Designing a minibinder for a Vairimorpha necatrix homeobox protein

How can a small protein cover an oily patch while also satisfying the charged groups around it? That is the problem posed by this site on homeobox domain-containing protein 10 from Vairimorpha necatrix, where a largely helical surface of leucine, methionine and tyrosine lies between acidic and basic side chains.

The target sequence, which may be one domain of the protein: MGMKYSKNEDEKYVEALFGLLRMRRDKKVYPKKLYFTRMQLFVLKKIFRLSVYPSKDLKNDIASILNLSTCSIDDWFVNERKLSLRPSTTNKLYAVVTPRKLLQIYNDALYIYLQ

The starting binder, 64 residues forming two helices: MSLLEFAENVLEEALEMVDDGIYELINSPDPEESEEIIEEIEEDLKIIYENARELIKFEEKEKQ

Structure prediction before any mutation:
């Protein structure tokens, strides 16, 4: 993504997009049975490689952009941690995933899955 | 789908939520339900007001 705006202008854009994404998610009626699309799984797995224990704010942003409940996101990370036999001393698990980084990951997914 | 196109869709969805609320209000059968619908429309408009201007500015600059 080529940026022709200052860092502050970009941050305001990202904040505004997630503001509206949260509104969209808050209006959604979620099905009783959880079902992730391949695109959603792509995003979730990319984030998991960066942060095994995402913050509450990050989980809310993930839920907002993927249009899923926060409970679904929580459950997915709990289950993925159980499936990945990770050593307790790994250092890669604490990367900060900013809303800008999340948007970048999602943009990659859009390019791959929604051409 | 480009990120620009995605952002445009998100804004359109937000505006559709307001339109759906207005439709629901017109068809509301009683005053108490109507008041609840009005409050939801007001909250939706507040969220749109706070966020949409920044998206529109970026979209206009991207198209140039």
């Amino acid at each position: 993504m080529g940026m022709k705006y200052s860092k502050n202008e970009d941050e305001k854009y990202v904040e505004a997009l997630f503001g509206l994404l949260r509104m969209r998610r808050d209006k959604k009626v979620y099905p009783k049975k959880l079902y992730f699309t391949r695109m959603q799984l792509f995003v979730l797995k990319k984030i998991f490689r960066l942060s095994v224990y995402p913050s509450k704010d990050l989980k809310n942003d993930i839920a907002s952009i993927l249009n899923l409940s926060t409970c679904s996101i929580d459950d997915w990370f709990v289950n993925e941690r159980k499936l990945s036999l990770r050593p307790s001393t790994t250092n890669k698990l604490y990367a900060v995933v900013t809303p800008r980084k999340l948007l970048q990951i999602y943009n990659d997914a859009l390019y791959i899955y929604l051409q | 789908m480009s990120l620009l196109e995605f952002a445009e869709n998100v804004l359109e969805e937000a505006l559709e939520m307001v339109d759906d609320g207005i439709y629901e209000l017109i068809n509301s059968p009683d005053p108490e339900e109507s008041e609840e619908i009005i409050e939801e429309i007001e909250e939706d408009l507040k969220i749109i007001y706070e966020n949409a201007r920044e998206l529109i500015k970026f979209e206009e600059k991207e198209k140039q």

All structures and outcomes here are computed, and none has been tested in the laboratory. Each design mutates the best binder so far, called the baseline, and is compared with it.

Problem. What happens with glutamate in place of Leu3 and tyrosine in place of Phe58?

Solution. Computed binding goes down sharply, and both mutations are dropped. In the baseline, Leu3 of the first helix rests on target Leu103, while Phe58 of the second lies against target Tyr5 and Tyr13. The mutant cannot be placed reliably on the target. A charge at a greasy contact may be costly, but this pair does not reveal which mutation is responsible.

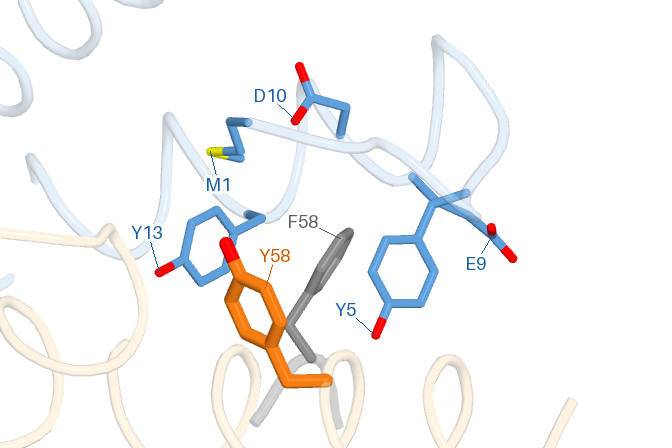
Tyrosine (orange) in place of Phe58 (gray), laid onto the baseline pose, with target residues including Tyr5, Glu9, Asp10 and Tyr13 in blue. These views use one predicted model apiece and draw its polar contacts as dashes; the text counts only contacts that most of the models share.

Problem. What does asparagine in place of Phe58 do on its own?

Solution. This design is a far poorer predicted binder and is discarded. Its position on the target is uncertain. Asparagine is small and polar, so it probably cannot replace the broad ring that phenylalanine sets against target Tyr5 and Tyr13.

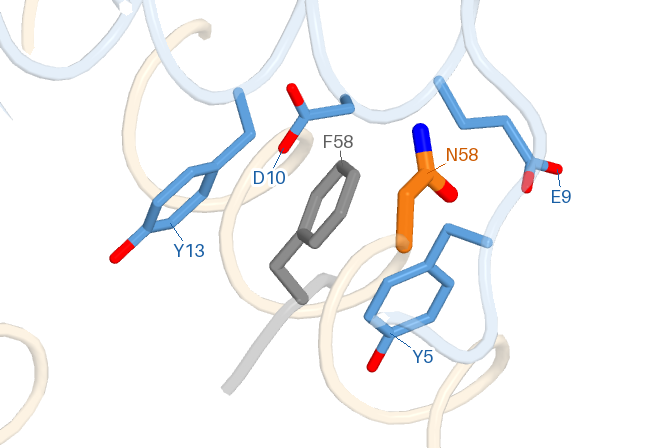
Asparagine in place of Phe58, overlaid on the baseline pose near target Tyr5, Glu9, Asp10 and Tyr13.

Problem. How does the binder respond to alanine in place of Met17, in the first helix?

Solution. It is predicted to bind more tightly and becomes the baseline. Methionine reaches target Met23, Arg24 and Lys27, whereas alanine here keeps only the contact with Lys27. Elsewhere, binder Met1 gains packing against target Leu114. Perhaps a methyl group fits more easily beside the long basic side chains, and alanine's strong preference for helices may also help.

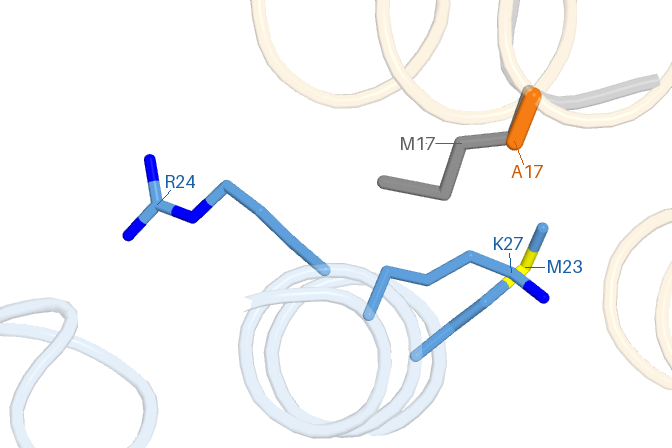
Alanine in place of Met17, beside target Met23, Arg24 and Lys27.

Problem. What follows from leucine in place of Ala7, phenylalanine in place of Ile47 and valine in place of Glu54?

Solution. Predicted binding is greatly reduced, so the baseline stands. Before the change, Ala7 grazes target Tyr13 and Leu17, Ile47 meets target Met23, and Glu54 lies along target Lys12. Afterward, no dependable arrangement emerges. The larger side chains at 7 and 47 could crowd the interface, and valine removes a negative charge near a lysine, but these effects cannot be separated.

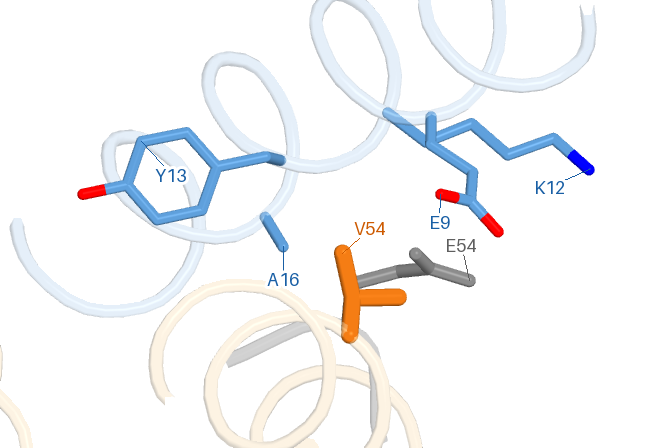
Valine in place of Glu54, with target Glu9, Lys12, Tyr13 and Ala16.

Problem. What about phenylalanine in place of Met1, phenylalanine in place of Val10 and methionine in place of Leu11?

Solution. The design is predicted to bind much more weakly and is set aside. In the baseline, Met1 sits in the opening loop against target Leu110 and Leu114. Val10 nestles among target Leu17, Leu20 and Leu21, and binder Leu11 just brushes target Leu20. The mutant's contacts are unclear. All the replacements are hydrophobic, which suggests a problem of shape, possibly a ring too large for the valine's space.

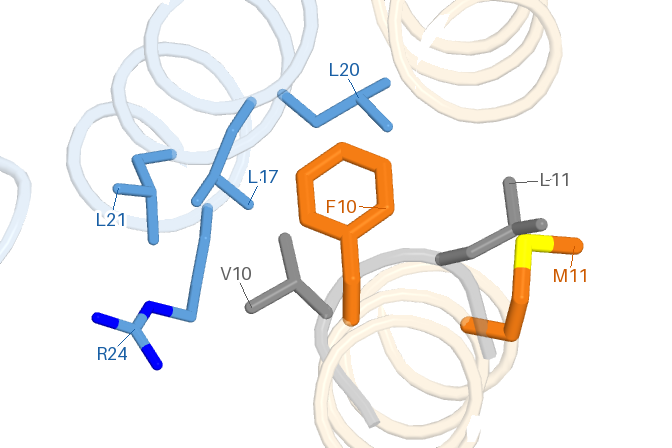
Phenylalanine in place of Val10 and methionine in place of Leu11, overlaid on the baseline pose with target Leu17, Leu20, Leu21 and Arg24.

Problem. In the second helix, what is the effect of lysine in place of Ser34 and phenylalanine in place of Glu59?

Solution. Computed binding goes up, and both mutations join Ala17 in the baseline. Neither position touches the target consistently, before or after. Binder Leu11 settles against target Leu20, while Leu55 loses its packing with target Tyr13, as does Phe58 with target Tyr5. These shifts do not readily explain the gain, and neither mutation can be credited alone.

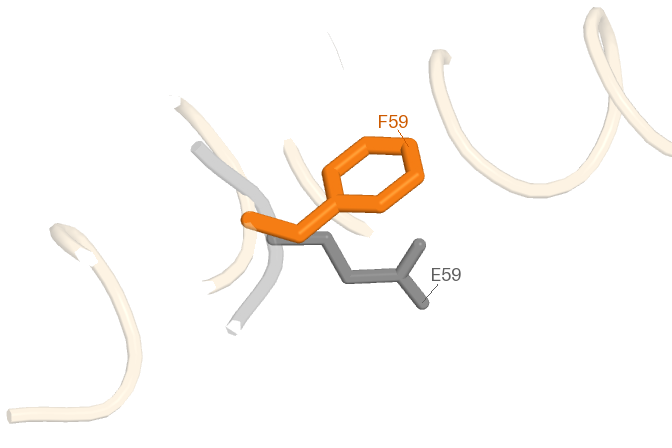
Phenylalanine in place of Glu59, with no target residue close enough to draw.

Problem. How does a design fare with leucine in place of Phe6, tyrosine in place of Asn9 and tyrosine in place of Phe58?

Solution. It is a better predicted binder, and all three mutations are carried forward. Phe6 contacts target Leu17, Leu21, Ile65, Tyr106 and Leu110, whereas the smaller leucine meets target Leu17 and Asn107. Asn9 has no lasting contact, but its replacement covers target Leu110 and Leu114. At position 58, tyrosine keeps the ring against target Tyr13, adds packing with target Glu9 and forms a hydrogen bond to target Asp10, whose carboxylate is a natural partner for a hydroxyl group.

The start of the binder also rearranges. Met1 trades its backbone hydrogen bond with target Leu114 for one with target Asn107, and Leu3 moves from target Leu103 to target Tyr13. Further along, Ala14 leaves target Met23. The gain belongs to the mutations as a set. Still, since Tyr58 is acceptable here, the glutamate at position 3 becomes the likelier culprit in the first design.

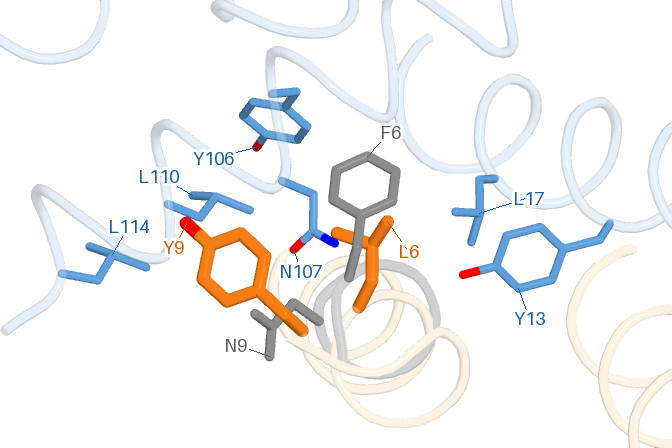
Leucine in place of Phe6 and tyrosine in place of Asn9, with the old binder laid onto the new pose near target Leu17, Tyr106, Asn107, Leu110 and Leu114.

Problem. What does lysine in place of Arg53, in the second helix, do?

Solution. Predicted binding is reduced, and arginine stays. Neither side chain engages the target steadily, and the charge is the same. Packing against target Arg24 passes from binder Ala17 to binder Glu13, and Lys61 loses its packing with target Glu9. The cause appears indirect, and the contacts do not settle it.

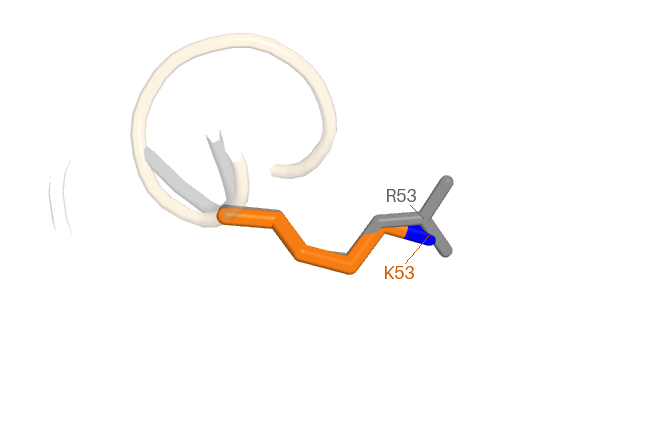
Lysine in place of Arg53, with no target residue near enough to show.

Problem. What comes of isoleucine in place of Ala17, valine in place of Ile22 and threonine in place of Ile47?

Solution. This design is predicted to bind more weakly and is not kept. In the current baseline Ala17 touches target Arg24 and Lys27, while isoleucine touches target Met23 and Arg24. Position 22 has no regular contact either way, and Thr47 still meets target Met23, though with a more polar side chain. Target Lys27 loses its salt bridge with binder Glu40 and its packing with binder Asp44, which may contribute to the decline.

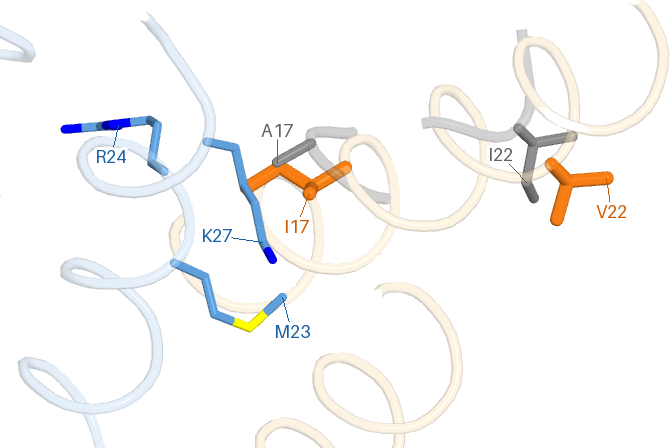
Isoleucine in place of Ala17 and valine in place of Ile22, with target Met23, Arg24 and Lys27.

Problem. What happens with leucine in place of Gly21 and isoleucine in place of Glu42, one in each helix?

Solution. Computed binding goes down, leaving the baseline as it is. Neither position has a steady partner on the target in either design, and packing against target Arg24 again shifts from binder Ala17 to binder Glu13. The contacts explain little, although hydrophobic groups that cover no target surface have little to offer an interface.

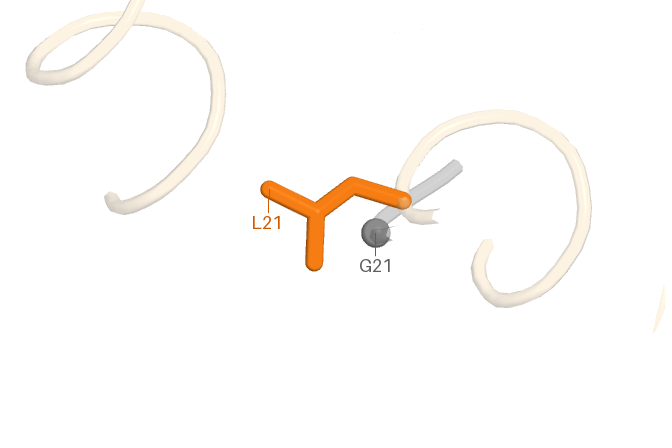
Leucine in place of Gly21, with no target residue within drawing range.

Problem. How does the binder respond to glutamine in place of Leu6, phenylalanine in place of Leu55 and arginine in place of Lys61?

Solution. It becomes a much poorer predicted binder, and the mutations are dropped. In the baseline, Leu6 meets target Leu17 and Asn107, Leu55 fits against target Tyr13, Ala16 and Leu17, and Lys61 forms a salt bridge with target Glu9. The mutant has no trustworthy placement. Added polarity and added bulk around target Leu17 are both plausible causes, though neither is tested alone.

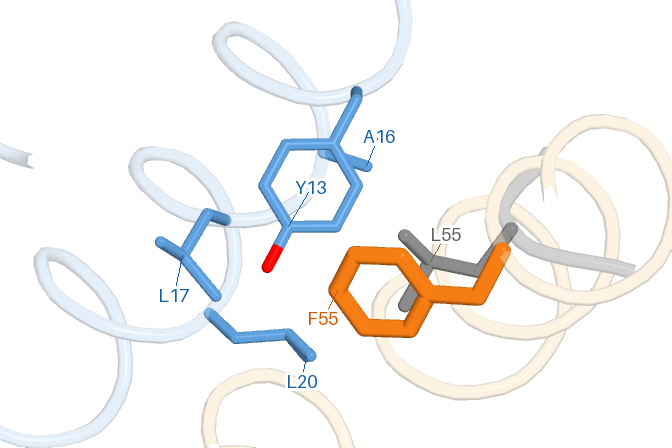
Phenylalanine in place of Leu55, with target Tyr13, Ala16, Leu17 and Leu20.

Problem. What do isoleucine in place of Ala17 and threonine in place of Ile47 do when Ile22 is left alone?

Solution. Predicted binding is again reduced, so the baseline holds, and the decline does not require Val22. Ile17 adds target Met23 to the contacts with Arg24 and Lys27, and Thr47 remains on target Met23. However, Asp44 loses its packing with target Lys27, and Ile48 parts from target Leu20. Bulk at 17 or polarity at 47 could be responsible. Touching more of the target at one position does not guarantee a better design.

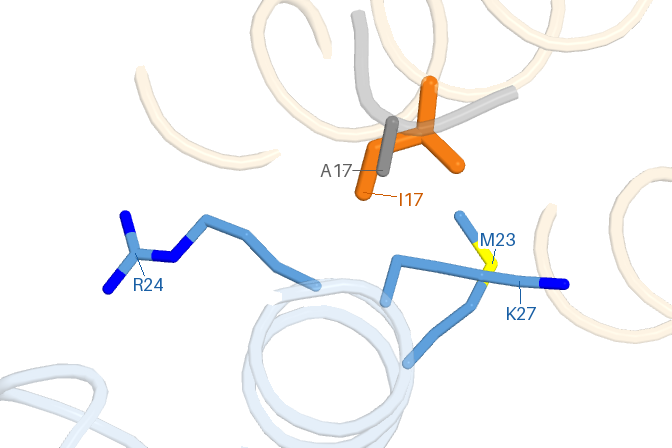
Isoleucine in place of Ala17, next to target Met23, Arg24 and Lys27.

Problem. What is the effect of leucine in place of Tyr58?

Solution. Computed binding goes down steeply, and tyrosine is retained. Leucine still lies against target Glu9 and Tyr13 and also reaches target Tyr5, but the hydrogen bond to target Asp10 disappears. Binder Phe59, which touches target Tyr13 in this baseline, loses that contact, and Ala17 leaves target Arg24 and Lys27. Together with the asparagine result, this suggests that position 58 needs an aromatic ring and that hydrophobicity alone is not enough.

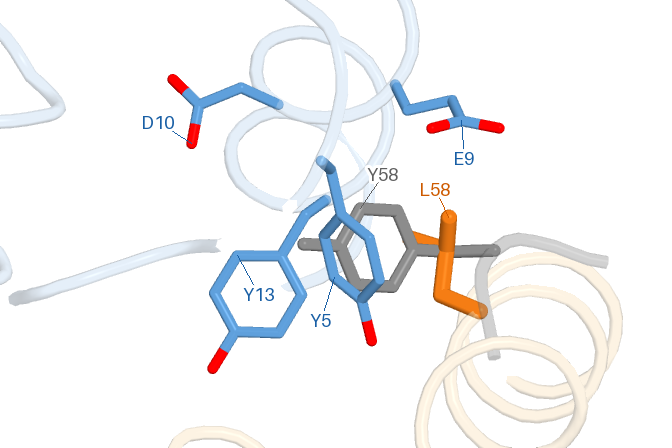
Leucine in place of Tyr58, among target Tyr5, Glu9, Asp10 and Tyr13.

Problem. What about phenylalanine in place of Asn51, in the second helix?

Solution. The design is predicted to bind far more weakly and is discarded. Asn51 lies against target Ala16, Gly19 and Leu20, and the mutant yields no convincing complex. Alanine and glycine let a neighboring helix approach closely, so there is probably no room for a ring, however nonpolar the surface.

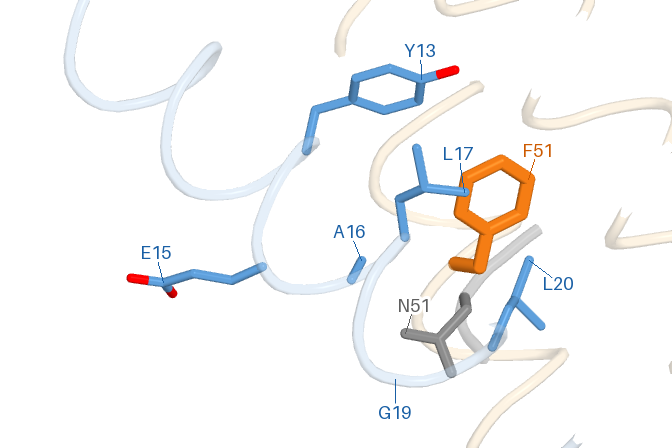
Phenylalanine in place of Asn51, with target residues including Ala16, Gly19 and Leu20.

Problem. What follows from leucine in place of Gly21 together with isoleucine in place of Leu55?

Solution. The result is a poorer predicted binder, and the baseline remains. Position 21 again has no lasting contact. Ile55 keeps target Ala16 and Leu17 but loses target Tyr13, perhaps because it branches closer to the backbone than leucine does. Since binder Leu21 also appears in an earlier unfavorable design, the loss cannot be assigned to Ile55 alone.

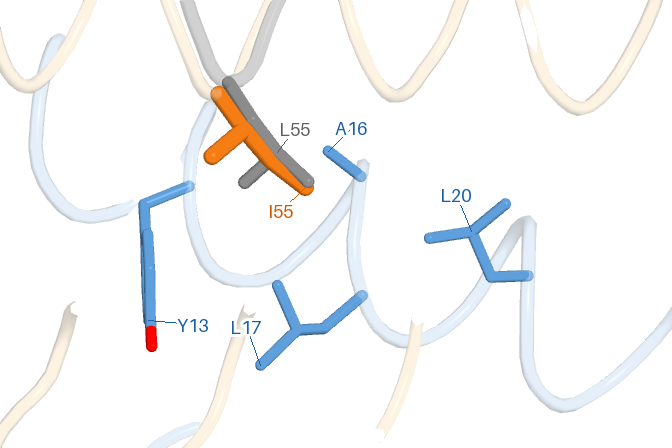
Isoleucine in place of Leu55, beside target Tyr13, Ala16, Leu17 and Leu20.

Problem. What does tryptophan in place of Met1 do?

Solution. Predicted binding is reduced, and methionine stays. Tryptophan keeps the backbone hydrogen bond to target Asn107 and the packing with target Leu110, but its large ring finds no new partner. Farther away, Ala17 leaves target Arg24, and the salt bridge from Glu40 to target Lys27 is lost, possibly because the binder sits a little differently.

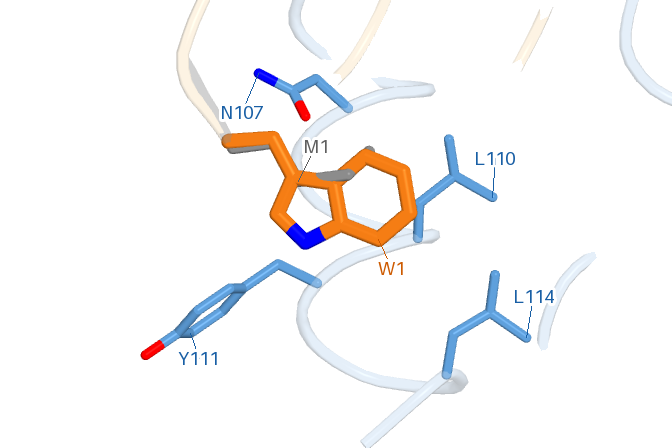
Tryptophan in place of Met1, near target Asn107, Leu110, Tyr111 and Leu114.

The best design overall is the seventh, which carries Leu6, Tyr9, Ala17, Lys34, Tyr58 and Phe59. It is predicted to bind much more tightly than the starting binder, and its interface is modelled with confidence.

Its sequence: MSLLELAEYVLEEALEAVDDGIYELINSPDPEEKEEIIEEIEEDLKIIYENARELIKYFEKEKQ

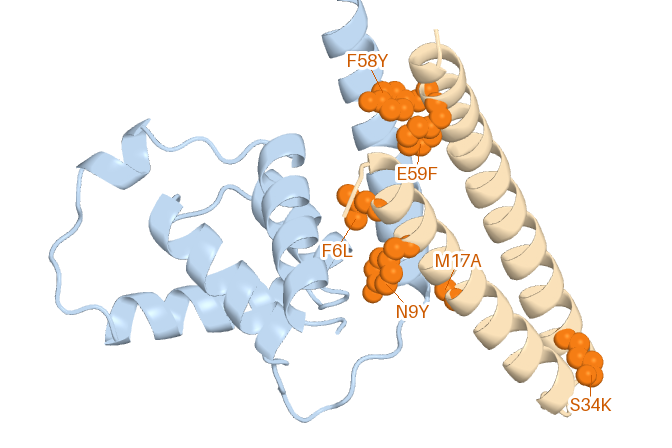
The whole final complex, with the target in pale blue, the binder in pale orange and side chains that differ from the start as orange spheres.

The predictions favor a binder that covers the target's oily center with side chains of moderate size. Binder Leu6, Val10, Leu11 and Leu55 cover the patch formed by target Leu17, Leu20 and Leu21, while Ile47 and Ile48 meet target Met23. Compact residues are favored at binder position 51, where asparagine faces target Ala16 and Gly19, and at 17, where alanine does better than methionine.

Toward the edges, the clearest preference is for an aromatic ring at binder position 58, against target Tyr13, with tyrosine also offering a hydrogen bond to target Asp10. Binder Tyr9 covers target Leu110 and Leu114, though its benefit is seen only in combination. Complementary charges complete the modelled interface: binder Glu13 pairs with target Arg24, Glu40 and Asp44 with target Lys27, and Lys61 with target Glu9.

The predictions argue against removing the ring at 58, adding one at 51, or placing tryptophan at 1. Less certainly, because the evidence comes from combined mutations, they disfavor extra bulk in the center and polar replacements at hydrophobic contacts. Even positions with no steady contact, such as binder Arg53, should not be assumed free to change.